Mutating a minibinder against a GNAT family N-acetyltransferase

A tyrosine sits on one of the target's helices, with three side chains of the starting binder gathered against it and a fourth hydrogen-bonded to its backbone. The target is a GNAT family N-acetyltransferase from the Terrabacteria group, and the binder is a 64-residue miniprotein. All structures here are modelled, and every effect on binding is an estimate drawn from them, untested by experiment.

Target sequence: MTGEGVVRADEVPEPVERSAARMRDQWPGFVLRGEVPARYRERAVRYFGEFALVVVDGGEAVADGRGVPLRWDGRPERLPAGYDGALAASVEGRERGEKADTLCVMSATVRGDRAGRGLAGVLLTALRERAAAAGLARVIVPVRPPTKAYSPRTDMAEFAERRRPDGLHPDPWIRTHQRLGAVVLGPALRSMVVTADVEHWERWTGMTFPVSGEYEVPGALDPVMIDRERDLGRYAETNVWMRHS

Starting binder: SDDDFDVDPDDPDAVREFLRERGFEVFDPDDPNEVVFRPPKSKKYYKIVNFLLRHGVPIEVVQP

Modelled complex:
């Protein structure tokens, strides 16, 4: 029986890899359909396997996460343009022979039936340890706070500054990062951008968009803008930059 | 305006039962004071999640 622990995604046995394929990212299906993931995601997977980790328990994948290495000098005004910016910078930097100094955590997923059991912390700690072992001095994350989806019209800059009386954020994902020592740096504007015709948006969401306007789509952190006259829908998601180190 | 629901937000077991009655899938976390759930795919339940957040219920949301 495969033991427990955190291993590289490309080093797990085939039965464990098949169980990992059944995990679902807690992101809406349309979020990764933008131009930047289409251009860079396959290369990032090919290049950065050392930062793709799986938590294995009882021979099954129970969490996975991945990061990309990039150059960032620690100044907030020089942060990449969110998720899409980090993905592009990592791939293009690698292809230019740039020496990375920062790990950007791109995703972290816990299997739904294992939620509330500390696995996200295990995964993020392992990614931080992998970054340190690779000589990357800094770790940043363009966080998608899941509870923002319940108030999609709230300004993310305001949302990101909310605090409970104990100083922690009410959003559980931001709070998980805070408990590991991370701090909020600010909003990551246009972090994930998706443009497509209205038919694609209707298919992806299961909704109908009969008139132009802003629509609140389940799971989206911001409204989707529909333009019937040009037959276009556009989603530009703001995330929250956080820094571990 | 605030929406109030007939549930004690300081009683995690009561919150769990309230959520189950409304179609939420409720999970059993290591910390019994946390309330971990997957909401139904409907915006009509957004007010419930926002109510829990406003009252400081320690929640974790699992997306579909």
């Amino acid at each position: 029986m495969t033991g427990e622990g955190v291993v590289r995604a490309d080093e797990v046995p085939e039965p464990v890899e098949r169980s990992a394929a059944r995990m679902r990212d807690q992101w809406p299906g349309f979020v990764l359909r933008g131009e930047v993931p289409a251009r860079y995601r396959e290369r990032a997977v090919r290049y950065f396997g050392e930062f793709a980790l799986v938590v294995v328990d009882g021979g099954e994948a129970v969490a996975d996460g991945r990061g990309v290495p990039l150059r960032w000098d620690g100044r907030p005004e020089r942060l990449p343009a969110g998720y899409d910016g980090a993905l592009a910078a990592s791939v293009e930097g690698r292809e230019r022979g740039e020496k990375a100094d920062t790990l950007c955590v791109m995703s972290a997923t816990v299997r739904g039936d294992r939620a509330g059991r500390g696995l996200a912390g295990v995964l993020l700690t392992a990614l931080r340890e992998r970054a340190a072992a690779a000589g990357l001095a800094r770790v940043i994350v363009p966080v998608r706070p899941p509870t923002k989806a319940y108030s999609p019209r709230t300004d993310m800059a305001e949302f990101a500054e909310r605090r409970r009386p104990d100083g922690l954020h009410p959003d559980p994902w931001i709070r998980t990062h805070q408990r590991l020592g991370a701090v909020v740096l600010g909003p990551a504007l246009r972090s994930m951008v998706v443009t497509a015709d209205v038919e694609h948006w209707e298919r992806w969401t299961g909704m109908t968009f009969p008139v132009s306007g802003e629509y609140e789509v389940p799971g989206a952190l911001d409204p989707v803008m529909i333009d019937r006259e040009r037959d276009l829908g556009r989603y530009a998601e703001t995330n929250v930059w956080m820094r571990h180190s | 305006s605030d929406d109030d629901f007939d549930v004690d937000p300081d009683d995690p077991d009561a919150v769990r039962e309230f959520l189950r009655e409304r179609g939420f899938e409720v999970f059993d976390p290591d910390d019994p004071n946390e309330v971990v759930f997957r909401p139904p795919k409907s915006k009509k339940y957004y007010k419930i999640v926002n109510f829990l957040l406003r009252h400081g219920v320690p929640i974790e949301v699992v997306q579909p």

That tyrosine is the target's Y150. The binder also reaches a target loop running from G112 to R117, and a patch around the target's P172 and R175. Each design makes one mutation in the incumbent, the best binder so far, and is compared with it.

Design 1. The binder's V62, on its second strand, rests against the target's G112. In the computational model, does V62I tighten or loosen the complex? Prediction: It loosens it greatly, and no reliable bound arrangement emerges. Isoleucine is only one carbon larger, which suggests that a branched side chain has little spare room here.

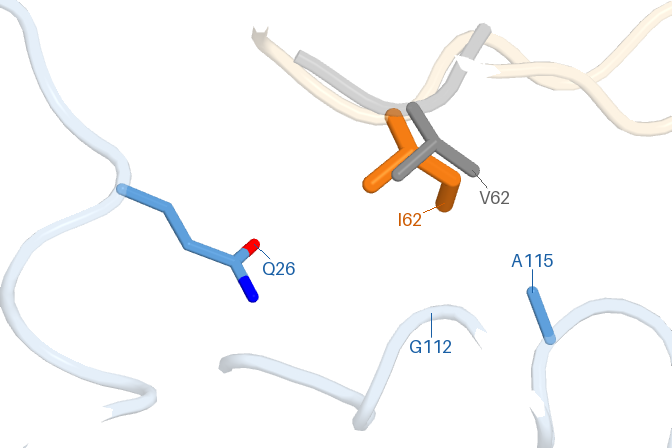
V62I near the target's Q26, G112 and A115, with the old side chain gray, the new one orange and target residues blue. In every panel, a dashed line is a polar contact in that particular model; some don't hold up in repeat predictions, and the text doesn't count them.

Design 2. On the same strand, I59 hydrogen-bonds through its backbone to the target's R175. Were the binder to carry I59F, how would it fare? Prediction: Likely worse than the incumbent. Phenylalanine keeps the bond and meets the target's T147 and P172, but the binder's E60 loses its contact with P172. The ring may gain its place at a neighbour's expense.

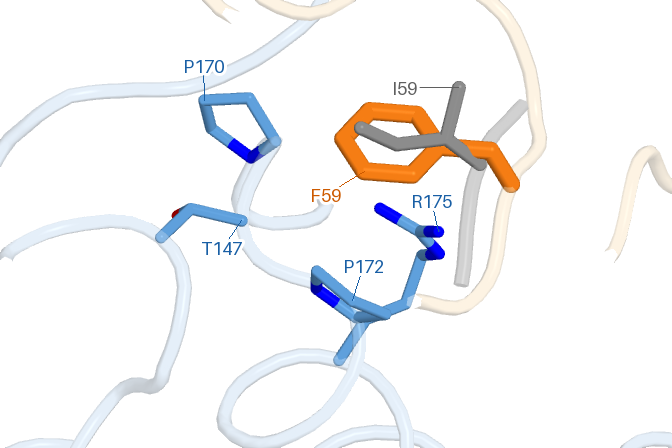
I59F with the target's T147, P170, P172 and R175.

Design 3. The binder's loop residue E34 just grazes the target's R179. We need a binder at least as good as the incumbent, so does E34D clear that bar? Prediction: No, it falls short. Aspartate makes no lasting contact with the target. Its shorter side chain probably holds the negative charge too far from the arginine.

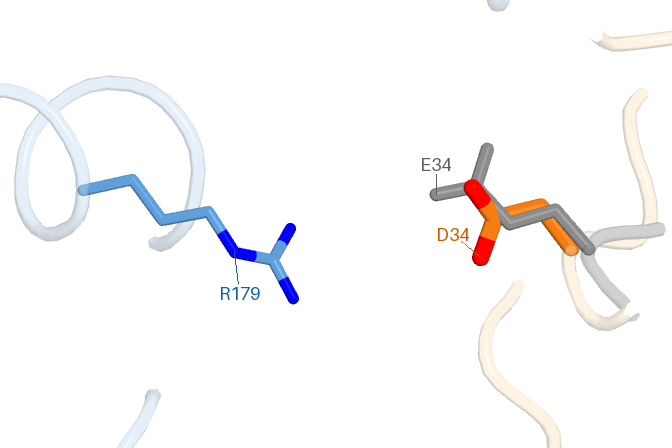
E34D with the target's R179.

Design 4. G56, in the loop after the binder's second helix, has no stable contact with the target. Is G56N worse at binding than the incumbent? Prediction: No, it is better, and G56N is carried forward. Asparagine settles against the target's R164, although the binder's E60 leaves the target's P172. A side chain where glycine offers none plausibly extends the interface.

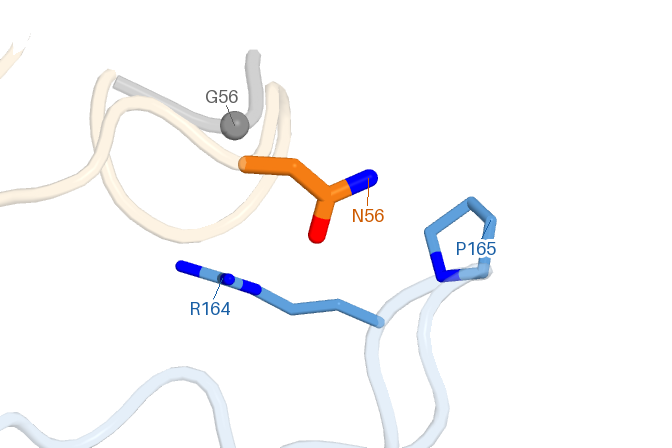
G56N with the target's R164 and P165.

Design 5. In the same loop, P58 brushes the target's R164 and R175. If P58N were adopted, would it be worth keeping? Prediction: Yes, modelled binding improves, and the incumbent now carries G56N and P58N. The new asparagine hydrogen-bonds to the target's R164. Its amide suits an arginine partner, though freeing the backbone from proline's ring may also help.

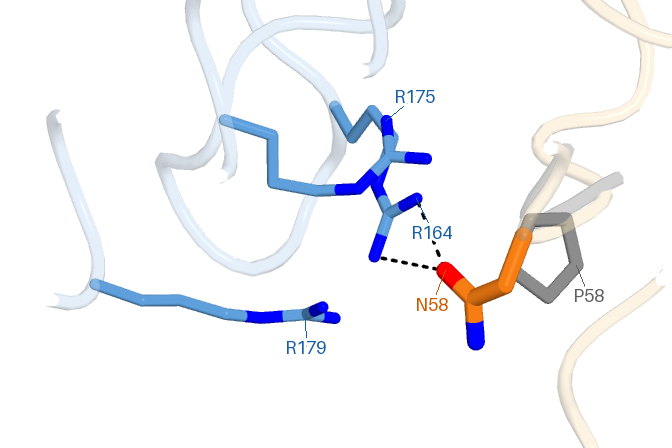
P58N with the target's R164, R175 and R179.

Design 6. Between the two new asparagines, the binder's V57 lightly touches the target's R164 and R175. Would you keep V57W or drop it? Prediction: Drop it; computed binding suffers badly. Tryptophan lies against the target's R164 and P165 and makes a backbone hydrogen bond to R164. Other contacts appear too, but the binder's Y45, L53 and N56 lose the target's Y150, P170 and R164, respectively. The binder seems to shift into a poorer fit.

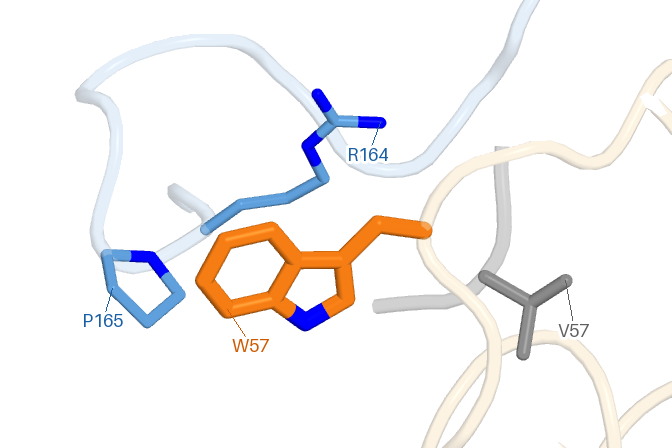
V57W with the target's R164 and P165.

Design 7. V49, on the binder's second helix, presses against the target's Y150. Does V49Y tighten or loosen the modelled complex? Prediction: It loosens it severely, leaving the binder without a dependable placement. A second aromatic ring might seem a natural partner for tyrosine, but the space that valine fills is probably too small for it.

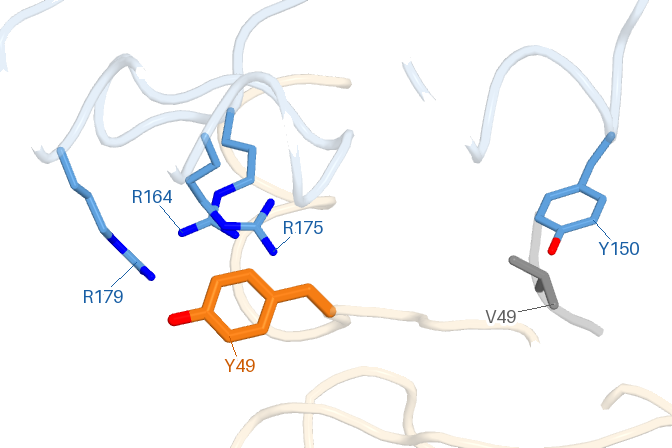
V49Y laid onto the earlier design's pose, with the target's Y150, R164, R175 and R179.

Design 8. One helical turn away, the binder's Y46 also leans on the target's Y150. How would a binder carrying Y46Q fare? Prediction: Likely worse than the incumbent. Glutamine still reaches the same tyrosine, so the contacts alone do not explain the decline. A broad, rigid ring may simply cover it better than a flexible amide does.

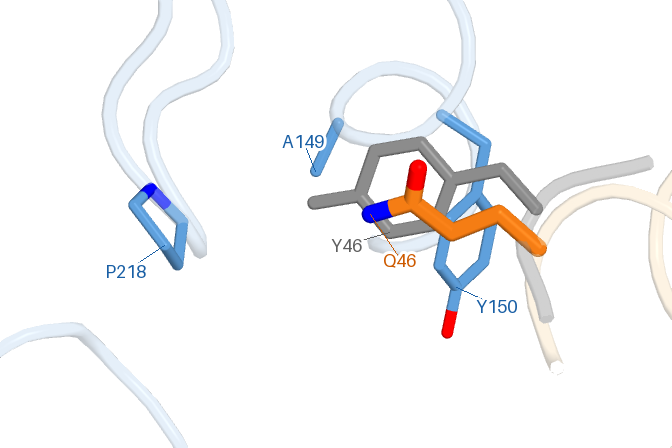
Y46Q with the target's A149, Y150 and P218.

Design 9. Return to the binder's V62, against the target's G112. Is V62H at least as good as the incumbent? Prediction: No, it falls short. Histidine hydrogen-bonds to the target's Q26 and touches its A115, while contacts around its Y150 are reshuffled. The binder's E60 also loses a hydrogen bond to the target's G116. The new contacts apparently do not make up for valine's fit.

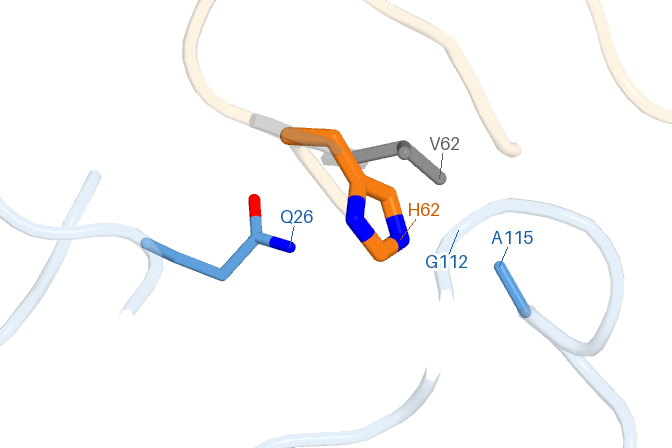
V62H with the target's Q26, G112 and A115.

Design 10. The binder's loop residue P39 only skims the target's Y150. Is P39D worse at binding than the incumbent? Prediction: Yes, far worse, and no convincing complex forms in the model. Aspartate may be costly to strip of water beside an aromatic ring, with no compensating partner for its charge.

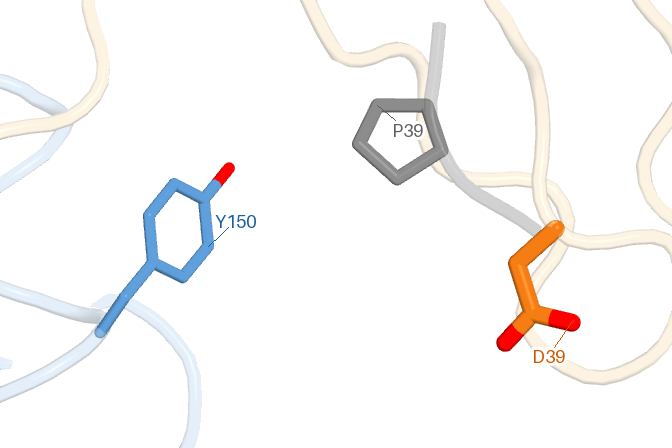
P39D laid onto the earlier design's pose, with the target's Y150.

Design 11. D30, in a binder loop, lies against the target's R117, forms a salt bridge with it, and shares a backbone hydrogen bond with the target's G116. Would D30Y be worth keeping? Prediction: No, expected binding declines. Tyrosine still touches the arginine, but the salt bridge and hydrogen bond vanish, and the binder's P29 leaves the target's G116. These losses probably outweigh new packing by the binder's N50 and E60.

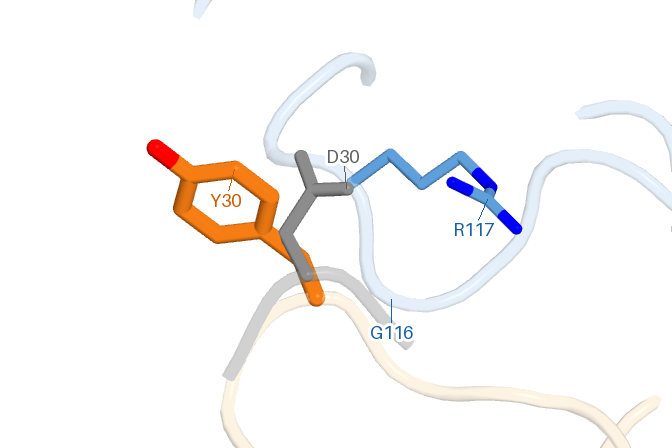
D30Y with the target's G116 and R117.

Design 12. From the binder's second helix, N50 hydrogen-bonds to the backbone of the target's Y150. Would you keep N50I or drop it? Prediction: Drop it; computed binding suffers greatly, and the binder's position becomes uncertain. Isoleucine's side chain cannot make that bond, which may be what holds the helix in register.

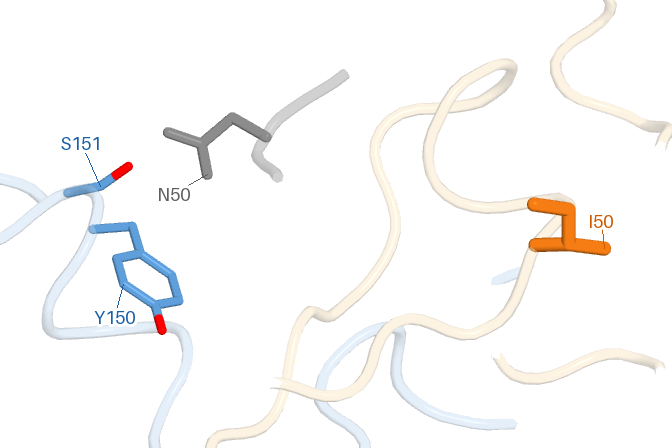
N50I laid onto the earlier design's pose, with the target's Y150 and S151.

Design 13. E60, on the binder's second strand, hydrogen-bonds to the backbone of the target's G116. In the model, does E60R tighten or loosen the complex? Prediction: It loosens it sharply, with no trustworthy bound structure. Arginine cannot accept a hydrogen bond as glutamate does, and its positive charge may be repelled by the target's nearby R117.

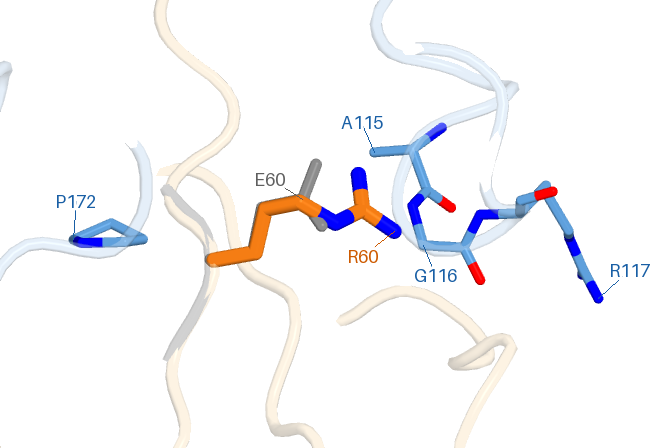
E60R laid onto the earlier design's pose, with the target's A115, G116, R117 and P172.

Design 14. V36, on the binder's first strand, sits against the target's A115. Were the binder to carry V36A, how would it fare? Prediction: Likely worse than the incumbent. Alanine hardly reaches that residue, though the binder's E60 now touches it. Removing two methyl groups probably leaves a gap in a small nonpolar contact.

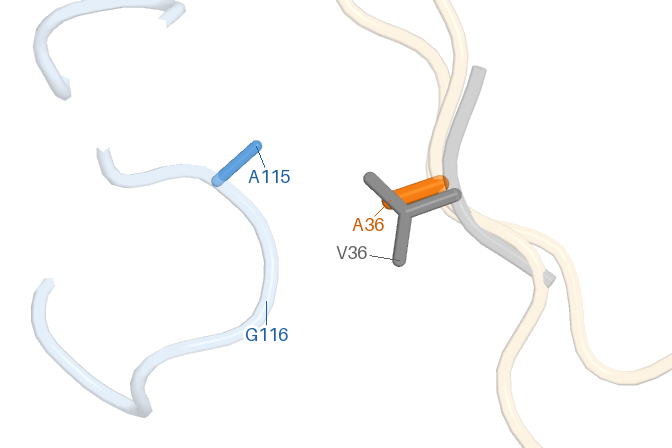
V36A with the target's A115 and G116.

Design 15. Consider again the binder's V57, in glancing contact with the target's R164 and R175. Does V57D clear the bar set by the incumbent? Prediction: No, it falls far short. Aspartate meets the target's R164 and bonds to it through the backbone, but forms no salt bridge. Elsewhere, the same contacts come and go as with V57W. When such different side chains cause the same shift, valine's role may be to shape the binder's own loop.

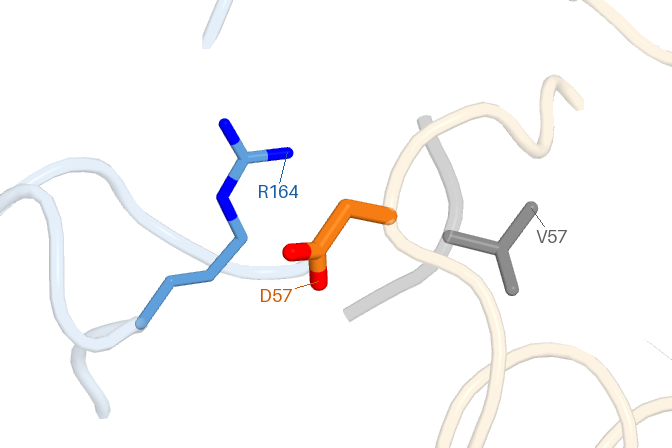
V57D with the target's R164.

Design 16. The binder's loop residue P29 rests on the target's G116. Is P29A worse at binding than the incumbent? Prediction: No, it is about equivalent, and the incumbent stays, with its proline. Alanine only grazes the target's G116 and R117, so the ring's contact seems to contribute little.

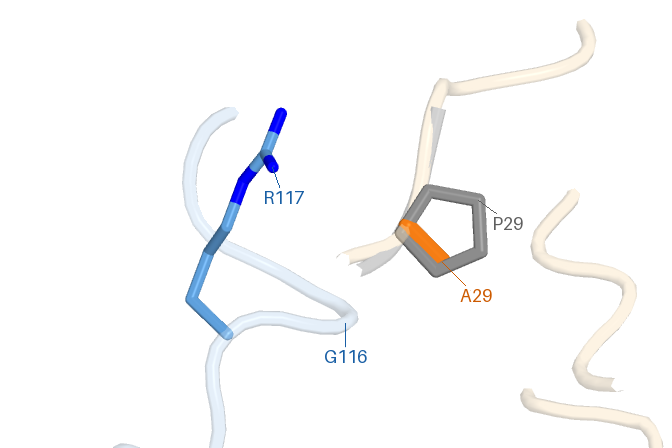
P29A with the target's G116 and R117.

Design 17. The binder's V62 still lies against the target's G112. If V62T were adopted, would it be worth keeping? Prediction: No, modelled binding declines. Threonine keeps the contact and nearly the same shape, but trades a methyl for a hydroxyl. Taken with isoleucine and histidine, this suggests that both valine's size and its nonpolar surface matter.

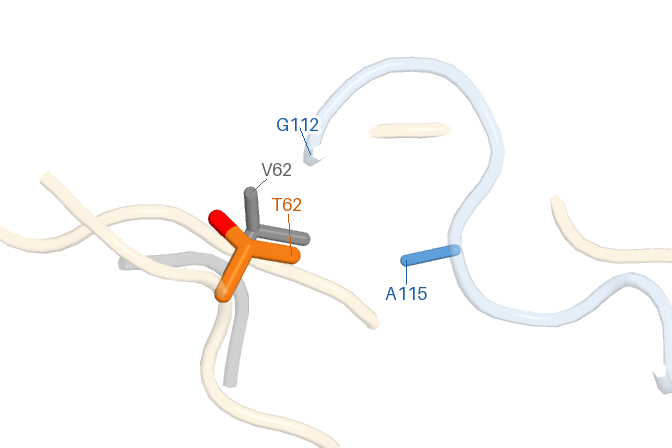
V62T with the target's G112 and A115.

Design 18. The binder's P39 makes only faint contact with the target's Y150. Would you keep P39L or drop it? Prediction: Keep it; computed binding improves, and this becomes the incumbent. Leucine packs against the target's P146 and Y150. The binder's P40 and N50 also close on that tyrosine, with P40 adding a backbone hydrogen bond. In exchange, the binder's Y45 leaves it, and its N58 and E60 lose their hydrogen bonds to the target. Given the result with aspartate, the gain probably comes from nonpolar bulk more than from removing proline.

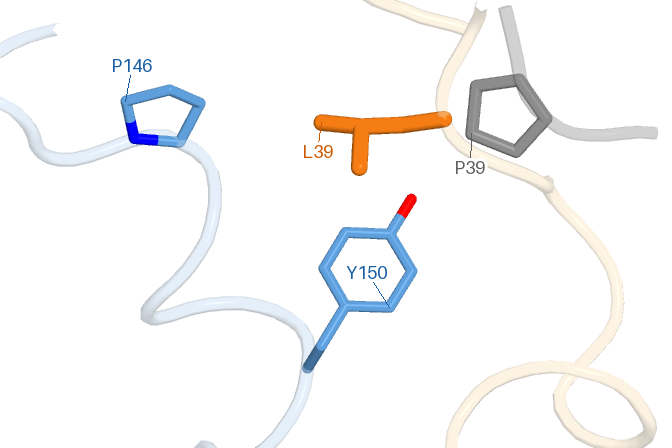
P39L with the target's P146 and Y150.

The best design overall carries P39L, G56N and P58N. It is predicted to bind far better than the starting binder, and its interface is modelled with confidence.

Final binder: SDDDFDVDPDDPDAVREFLRERGFEVFDPDDPNEVVFRLPKSKKYYKIVNFLLRHNVNIEVVQP

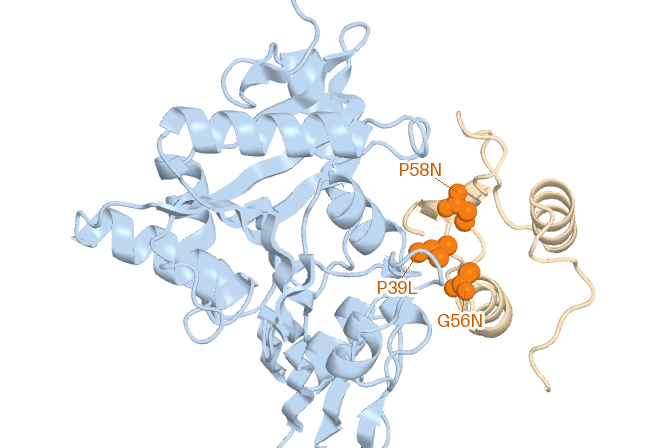
The final complex, with the target pale blue, the binder pale orange and the side chains changed by P39L, G56N and P58N as orange spheres.

So what does this target want from a binder? Around its Y150, the predictions favor a closely fitted, largely nonpolar rim: leucine at binder position 39, an aromatic ring at 46 and a compact valine at 49, with asparagine at 50 bonding to the target's backbone. Along the target's loop from G112 to R117, they favor valines at binder positions 36 and 62 and a salt-bridging aspartate at 30, while position 29 tolerates alanine. Glutamate is preferred to arginine at binder position 60 and to aspartate at 34.

Near the target's R164, the predictions favor asparagines at binder positions 56 and 58 with valine kept between them, although the hydrogen bond from 58 is absent in the final model. They argue against extra bulk at binder positions 49, 57, 59 and 62, negative charge at 39 and 57, and a polar side chain at 62. They also counsel against judging a mutation by its new contacts alone, since several designs gain contacts and are still predicted to bind less well.